The starting design was a 69-residue helical minibinder modelled against a group 1 truncated hemoglobin from Shimazuella.

Target: MPTQTLFHELGGKETIALVVDNFYVKMLADEELKHFFDFTDMKKQKAHLTSFVSFAIGSQEAYKGKSMKDAHAHLQIKPVHFQKTAGHLIATLQELNVPQDKIDTIISKIAPLQDDIVTVKN

Starting design: MSEDEEAAEEAIEAMRELVNKYLSSPEERELFMKRFEESEEFRFKVFMIFAIMGPNEEFIRILLEEVKQ

Co-folded model of the target and the binder:
């Protein structure tokens, strides 16, 4: 039985664009995060993130890749950056009256990624 | 074409532009795009890293290293 994707359930691209727009208001107001966007074209950033989020929550085919073993990542993403970003996303979804069960689904997809994304200095 | 499929095509086109900009190897480009198109986990990882920072060479190369493993 086909199941509607989370993308469709949230209201499609128009809703995701609104989420992204309000999310970045919070991101740019956060003293810990705003420096990441010092040289960013925020119109392009929002358009790209809207597309990337829409695809992430709109496709459900699982591909079984190996988990990341050793990242030689030079990204300087600290735990606080991940946690605040996730918090702003959750707050935005709540403010836009997204049902909590759908918010919990998104959390279930992103929370396990923290260890892979947060790069620890040496 | 469903709205989900249109969103996927837009994302794939946008990511292909970024991948072509920062990666010169056709093999690396293809590996990256295959993982992006086929892995939900990778797409969420891309989403979260991109949300924190914009596209840059380091962002693409870090994700490429995961793809090559």
């Amino acid at each position: 039985m086909p199941t509607q994707t989370l993308f469709h359930e949230l209201g499609g691209k128009e809703t995701i664009a609104l989420v992204v727009d309000n999310f970045y208001v919070k991101m740019l107001a956060d003293e810990e995060l705003k420096h990441f966007f010092d040289f960013t074209d925020m119109k392009k950033q929002k358009a790209h993130l809207t597309s990337f989020v829409s695809f992430a929550i709109g496709s459900q085919e699982a591909y079984k890749g190996k988990s990341m073993k050793d990242a030689h990542a030079h990204l300087q993403i600290k735990p606080v950056h991940f946690q605040k970003t996730a918090g702003h996303l959750i707050a935005t979804l709540q403010e836009l009256n997204v049902p909590q069960d759908k918010i919990d689904t998104i959390i279930s997809k992103i929370a396990p990624l923290q260890d892979d994304i947060v790069t620890v200095k040496n | 074409m469903s709205e989900d499929e249109e969103a996927a095509e837009e994302a794939i086109e946008a990511m292909r532009e970024l991948v072509n900009k920062y990666l010169s190897s056709p093999e690396e480009r293809e590996l990256f795009m295959k993982r992006f198109e086929e892995s939900e986990e990778f797409r969420f990882k891309v989403f979260m890293i991109f949300a924190i920072m914009g596209p840059n060479e380091e962002f693409i190369r870090i994700l490429l290293e995961e793809v090559k493993q």

The binder's third helix lay along a largely hydrophobic stretch of the target, with binder F44, F47, M48, I49, F50, A51 and I52 making much of the contact. Its first helix covered target S51, F52 and F55, while binder E10, E40 and K45 formed salt bridges with target K13, K109 and D116, respectively. All structures and binding effects described here were computed, and none was measured. Each candidate was compared with the parent sequence, meaning the best design up to that point, and substitutions always refer to the binder.

## Candidate 1: E41D/M53G

E41D/M53G was predicted to bind worse. Binder E41 had rested on target L113, near the like-charged D116, whereas the shorter aspartate only grazed target residues 63 to 66. Glycine gave up the methionine's contact with target L75. Either loss of packing could have been responsible, and neither substitution was kept.

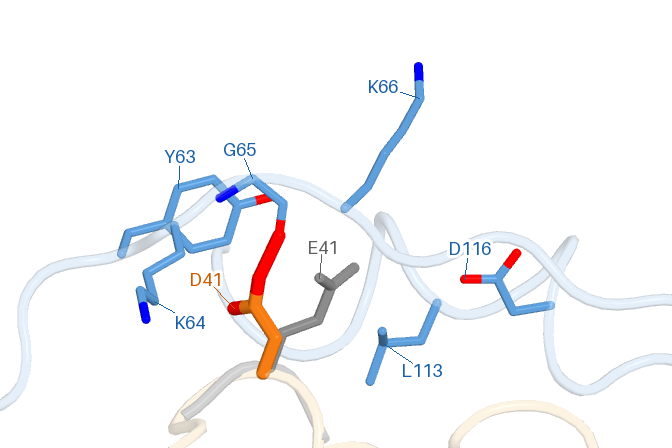
E41D is shown near target Y63, L113 and D116, with the old side chain in gray, the new one in orange and target residues in blue. These views use one predicted model apiece and draw its polar contacts as dashes; the text counts only contacts that most of the models share.

## Candidate 2: E40W/F47P

This pair underperformed in silico and was dropped. Tryptophan lay against target E61, A62 and Y63 but forfeited the salt bridge to K109. Proline touched target F52 and V53 without reaching L89, as the phenylalanine had. It also lacks a backbone amide hydrogen and may have strained the third helix.

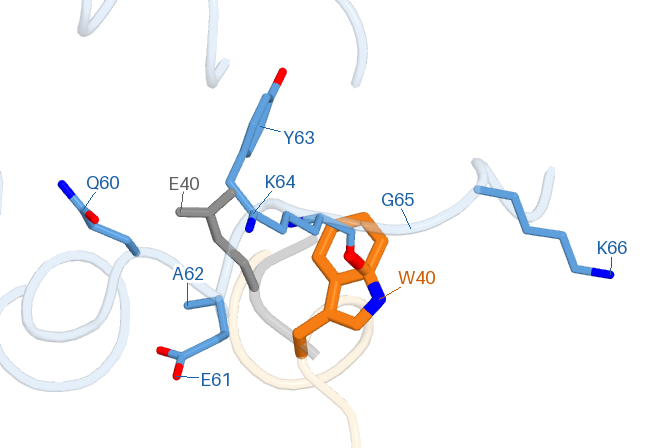
E40W is shown with target residues Q60 through K66.

## Candidate 3: I49Y/F50G

I49Y/F50G was expected to hurt binding. Tyrosine retained the isoleucine's contacts with target L75 and I117, added I77 and hydrogen-bonded to the backbone of D116. Glycine preserved the backbone hydrogen bond to target Q45 but lost the packing against Q45, H48, L49 and F52. The missing side chain was a plausible cause, though it was not tested alone. The parent sequence stood.

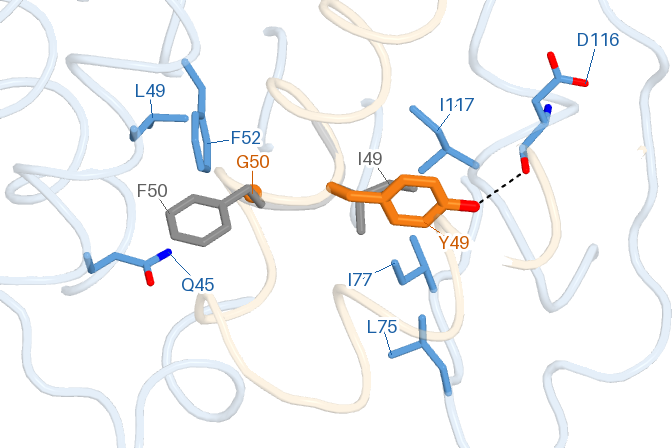
I49Y and F50G are shown with target Q45, L49, F52, L75, I77, D116 and I117.

## Candidate 4: A51R

A51R was predicted to be severely damaging and was discarded. The alanine had nestled against target F23 and L49, with its backbone hydrogen-bonded to Y24. With arginine, no reliable binding mode emerged, suggesting that this hydrophobic spot could not accommodate a long, charged side chain.

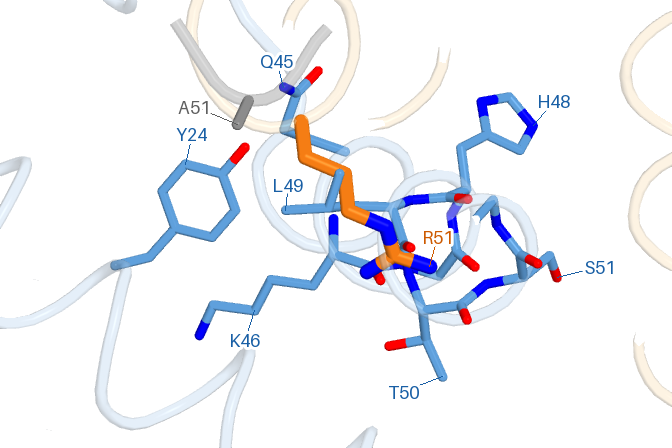
A51R, laid onto the parent sequence's pose, is shown with target Y24 and Q45 through F52.

## Candidate 5: M48F

M48F was predicted to be tolerated, with essentially no change in binding. The ring kept the methionine's contacts with target F82 and I110 and extended to T85, A86 and I117. Nearby, binder F47 gained target L49, F52 and A56 but lost L89. The site apparently had room for a larger hydrophobic group without rewarding it, and methionine was retained.

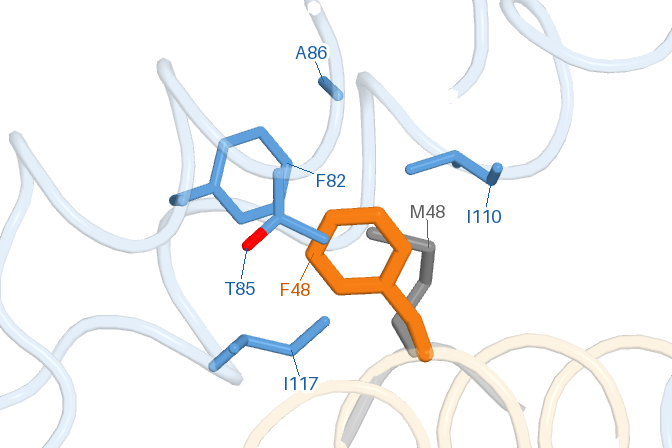
M48F is shown among target F82, T85, A86, I110 and I117.

## Candidate 6: E10K/M15I

The E10K/M15I candidate was predicted to bind worse and was not pursued. Lysine replaced the salt bridge to target K13 with a close approach of two positive charges, while isoleucine touched target F52 as methionine had. Charge repulsion was therefore the likelier explanation.

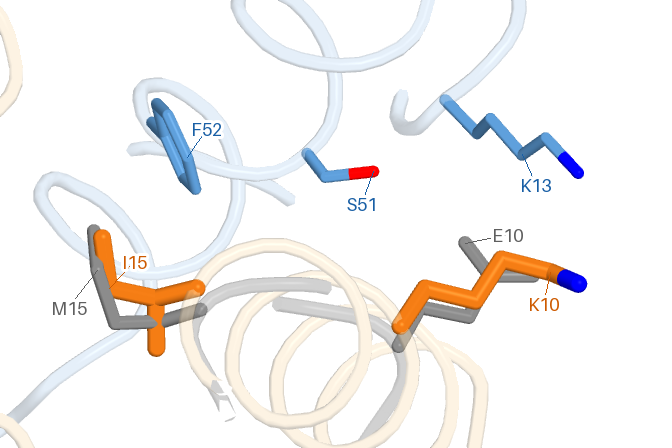
E10K and M15I are shown with target K13, S51 and F52.

## Candidate 7: F44S/M48V

F44S/M48V underperformed heavily in silico. Binder F44 had spanned target A56, I57, K109 and I110, whereas serine merely brushed L113. Valine still met target F82 but exchanged I110 for L113 and I117. Shrinking two hydrophobic side chains on the same helical face probably left the interface underfilled, and both were rejected.

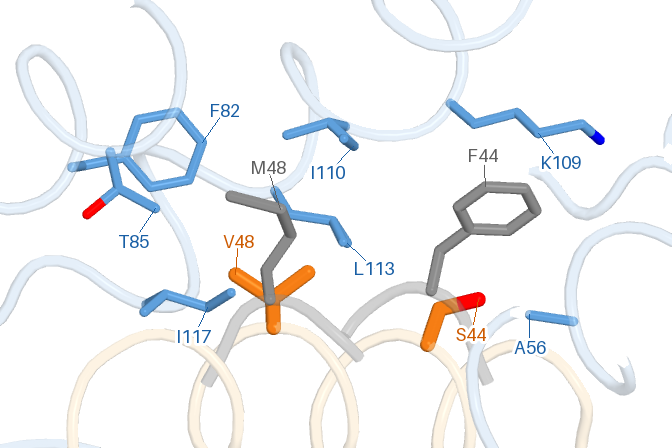
F44S and M48V are shown with target A56, F82, K109, I110, L113 and I117.

## Candidate 8: A51E/Q69E

A51E/Q69E was expected to hurt greatly and was set aside. The complex could not be modelled with confidence. Binder Q69, the last residue, had scarcely touched the target, so suspicion fell on the glutamate introduced beside target F23 and L49. Together with A51R, this suggested that position 51 suited no larger, charged side chain of either sign.

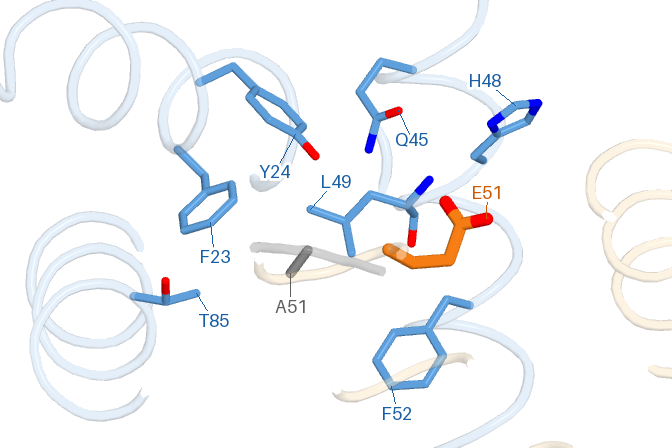
A51E is shown with target F23, Y24, Q45, L49 and F52.

## Candidate 9: A11L/A14H

This combination was predicted to bind far worse, and the alanines stayed. Binder A11 had sat against target S51, F52 and F55, and A14 against F52. The candidate gave no dependable pose, possibly because bulkier side chains prevented the first helix from approaching these aromatic rings.

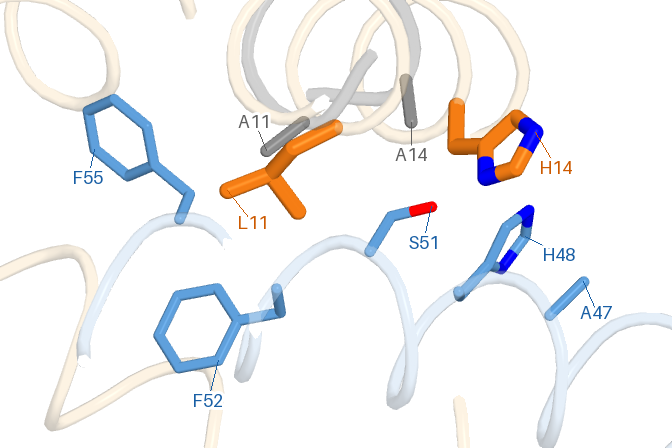
A11L and A14H are shown beside target H48, S51, F52 and F55.

## Candidate 10: I12V/R43F

I12V/R43F was predicted to be highly damaging and was not kept. Both original residues had contacted target F55, and R43 had also met A56. Valine shortened one side chain, and phenylalanine put a rigid ring in place of a flexible, charged one. With no trustworthy model of the complex, their effects could not be separated.

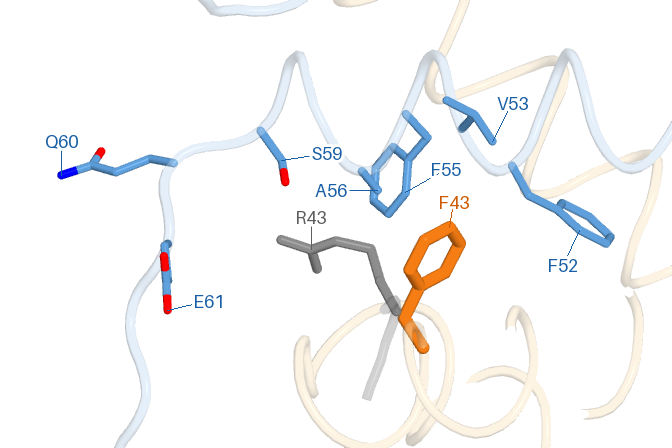
R43F is shown with target F52, F55, A56, S59 and E61.

## Candidate 11: R43K

R43K outperformed the parent sequence in silico and replaced it. Lysine lay against target F55 and A56, just as arginine had. Elsewhere, binder D4, V46 and F47 gained contacts with target F7, F52 and L49, respectively, while binder R35 and E38 lost theirs with Y63. The slimmer side chain may have let the helices settle differently, but its own contacts did not explain the gain.

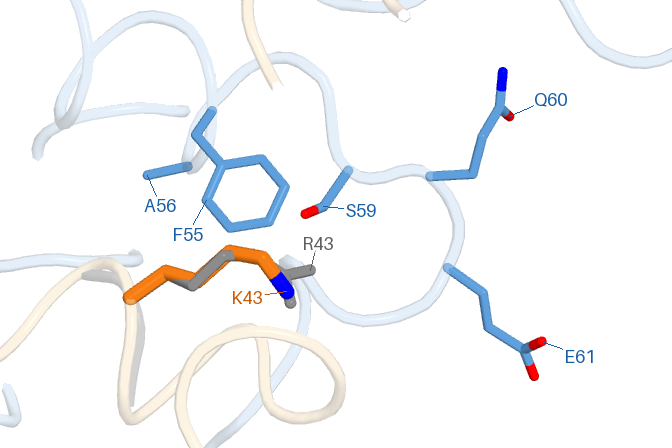
R43K is shown with target F55, A56, S59, Q60 and E61.

## Candidate 12: D4N/E40D

D4N/E40D was expected to hurt and was not adopted. In the new parent sequence, binder D4 had hydrogen-bonded to target H8, whereas asparagine bonded to the backbone of G58. At position 40, aspartate formed a hydrogen bond to target S59 but lost the glutamate's packing and its salt bridge to K109, perhaps for lack of reach.

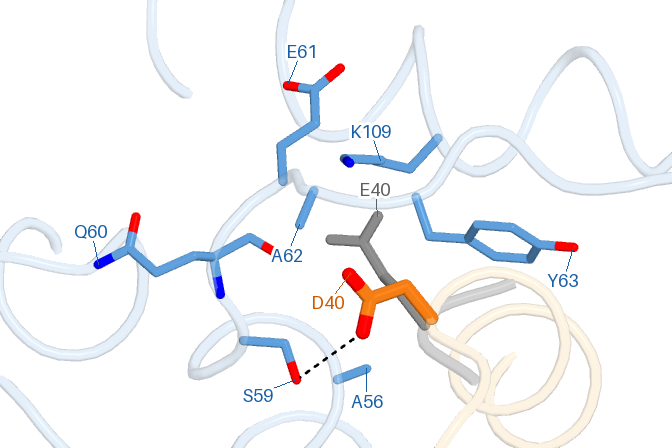
E40D is shown with target S59, A62 and K109.

## Candidate 13: E3R/K43V

E3R/K43V was predicted to bind much worse, leaving the parent sequence unchanged. Binder E3 had leaned on target F7 and hydrogen-bonded to the backbone of K13. Arginine lost that bond, hardly met F7 and added positive charge near the target lysine. Valine still contacted target F55 and A56, although its branched side chain is less suited to a helix. Either substitution could have contributed.

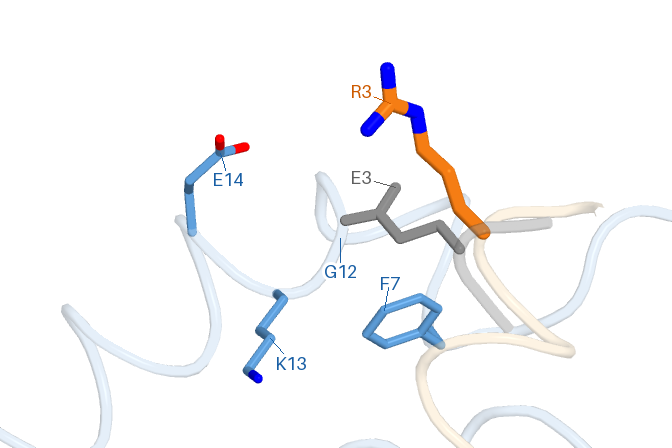
E3R is shown near target F7, G12, K13 and E14.

## Candidate 14: E10D

E10D was predicted to be neutral, and glutamate was retained. Aspartate preserved the salt bridge to target K13. Read alongside the E10K candidate, this suggested that negative charge mattered more here than side-chain length.

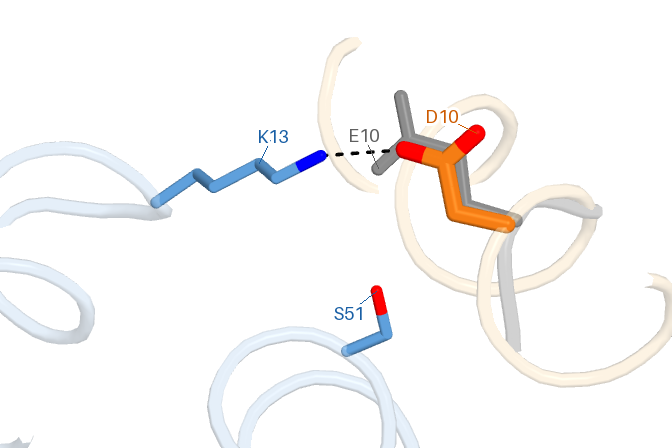
E10D is shown with target K13 and S51.

## Candidate 15: E17Y/K45R

E17Y/K45R underperformed by a wide margin in silico and was abandoned. Binder E17 had formed a salt bridge with target K44, which tyrosine could not reproduce. Binder K45 had lain across target L113 and I117 while pairing with D116, and arginine kept the charge but broadened the tip. No convincing pose was obtained, so the cause remained uncertain.

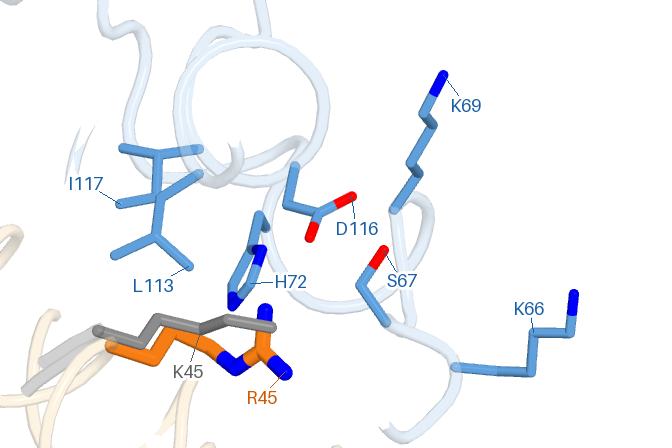
K45R is shown with target S67, L113, D116 and I117.

## Candidate 16: D4E/E40Q

D4E/E40Q was predicted to be advantageous and became the parent sequence. Binder E4 stayed against target F7 and hydrogen-bonded to T5 in place of H8. Binder Q40 traded the salt bridge for hydrogen bonds to target K109, S59 and the backbone of A56 and S59, while packing against Q60 and E61. An amide that both donates and accepts hydrogen bonds may have suited this polar loop, although neither substitution was tested alone.

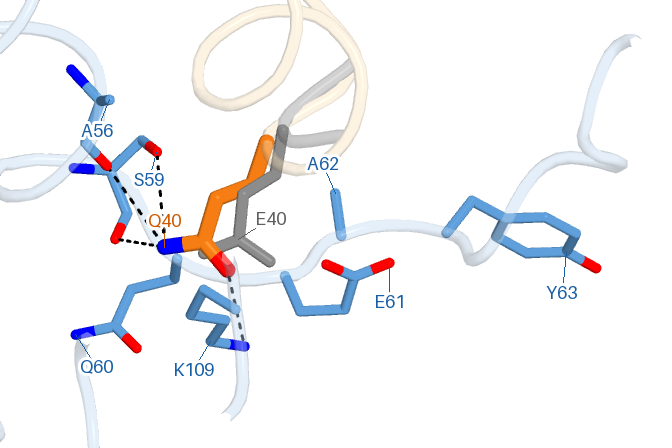
E40Q is shown with target A56, S59, Q60, E61 and K109.

## Candidate 17: L18M/F50K

L18M/F50K was predicted to bind better and was carried forward. Methionine kept the leucine's contact with target F52 and also reached H48. Lysine preserved the backbone hydrogen bond to target Q45, added a side-chain bond to it, and laid its aliphatic portion against L49 and F52. Unlike glycine, it thus retained part of the phenylalanine's packing. The benefit could have come from either substitution or both.

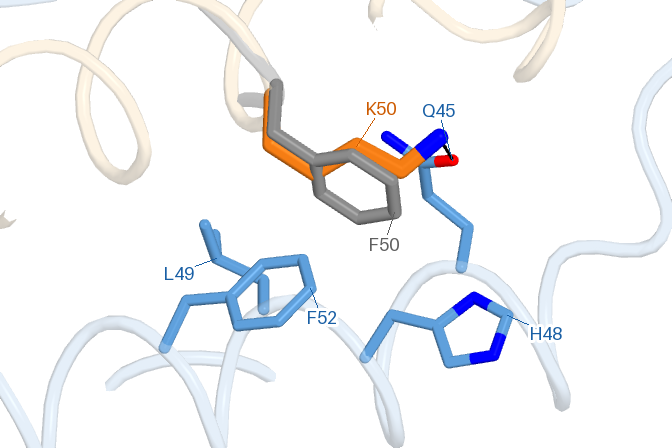
F50K is shown with target Q45, H48, L49 and F52.

## The resulting design and the target's preferences

The best design overall carried D4E/L18M/E40Q/R43K/F50K. It was predicted to bind far better than the starting design, with a confidently modelled interface.

Final design: MSEEEEAAEEAIEAMREMVNKYLSSPEERELFMKRFEESQEFKFKVFMIKAIMGPNEEFIRILLEEVKQ

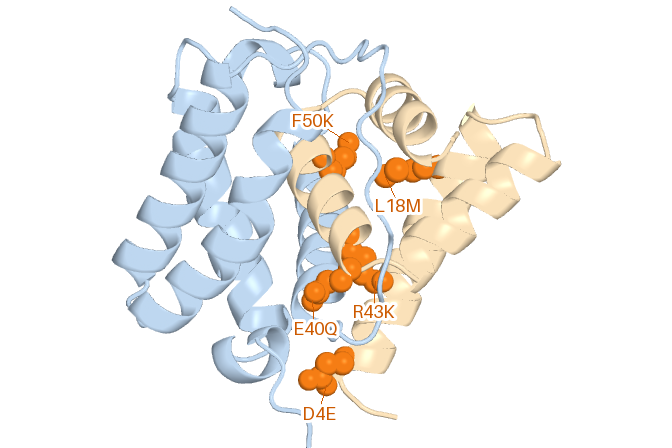
The final complex is shown with the target in pale blue, the binder in pale orange and the side chains that differ from the start as orange spheres.

The predictions favored a hydrophobic third helix, with binder F44 against target A56 and I57, F47 against V53 and L89, methionine or phenylalanine at 48 against F82 and I110, and I49 against I117. Binder A51, beside target F23 and L49, appeared to need a small, uncharged side chain. Target F52 and F55 formed a second platform, best met by alanines at binder positions 11 and 14 with larger hydrophobic residues around them.

At the margins, the predictions favored an acidic residue at binder position 10 for target K13, lysine at 43 over target F55 and A56, and the original K45 paired with target D116. Glutamate at binder position 4, glutamine at 40, methionine at 18 and lysine at 50 were favored too, though only as tested in pairs.

The clearest thing to avoid was a large, charged residue at binder position 51. Evidence from paired substitutions also argued against bulk at 11 and 14, shrinking 44 and 48 together, proline at 47, glycine at 50 or 53, and positive charge facing target K13.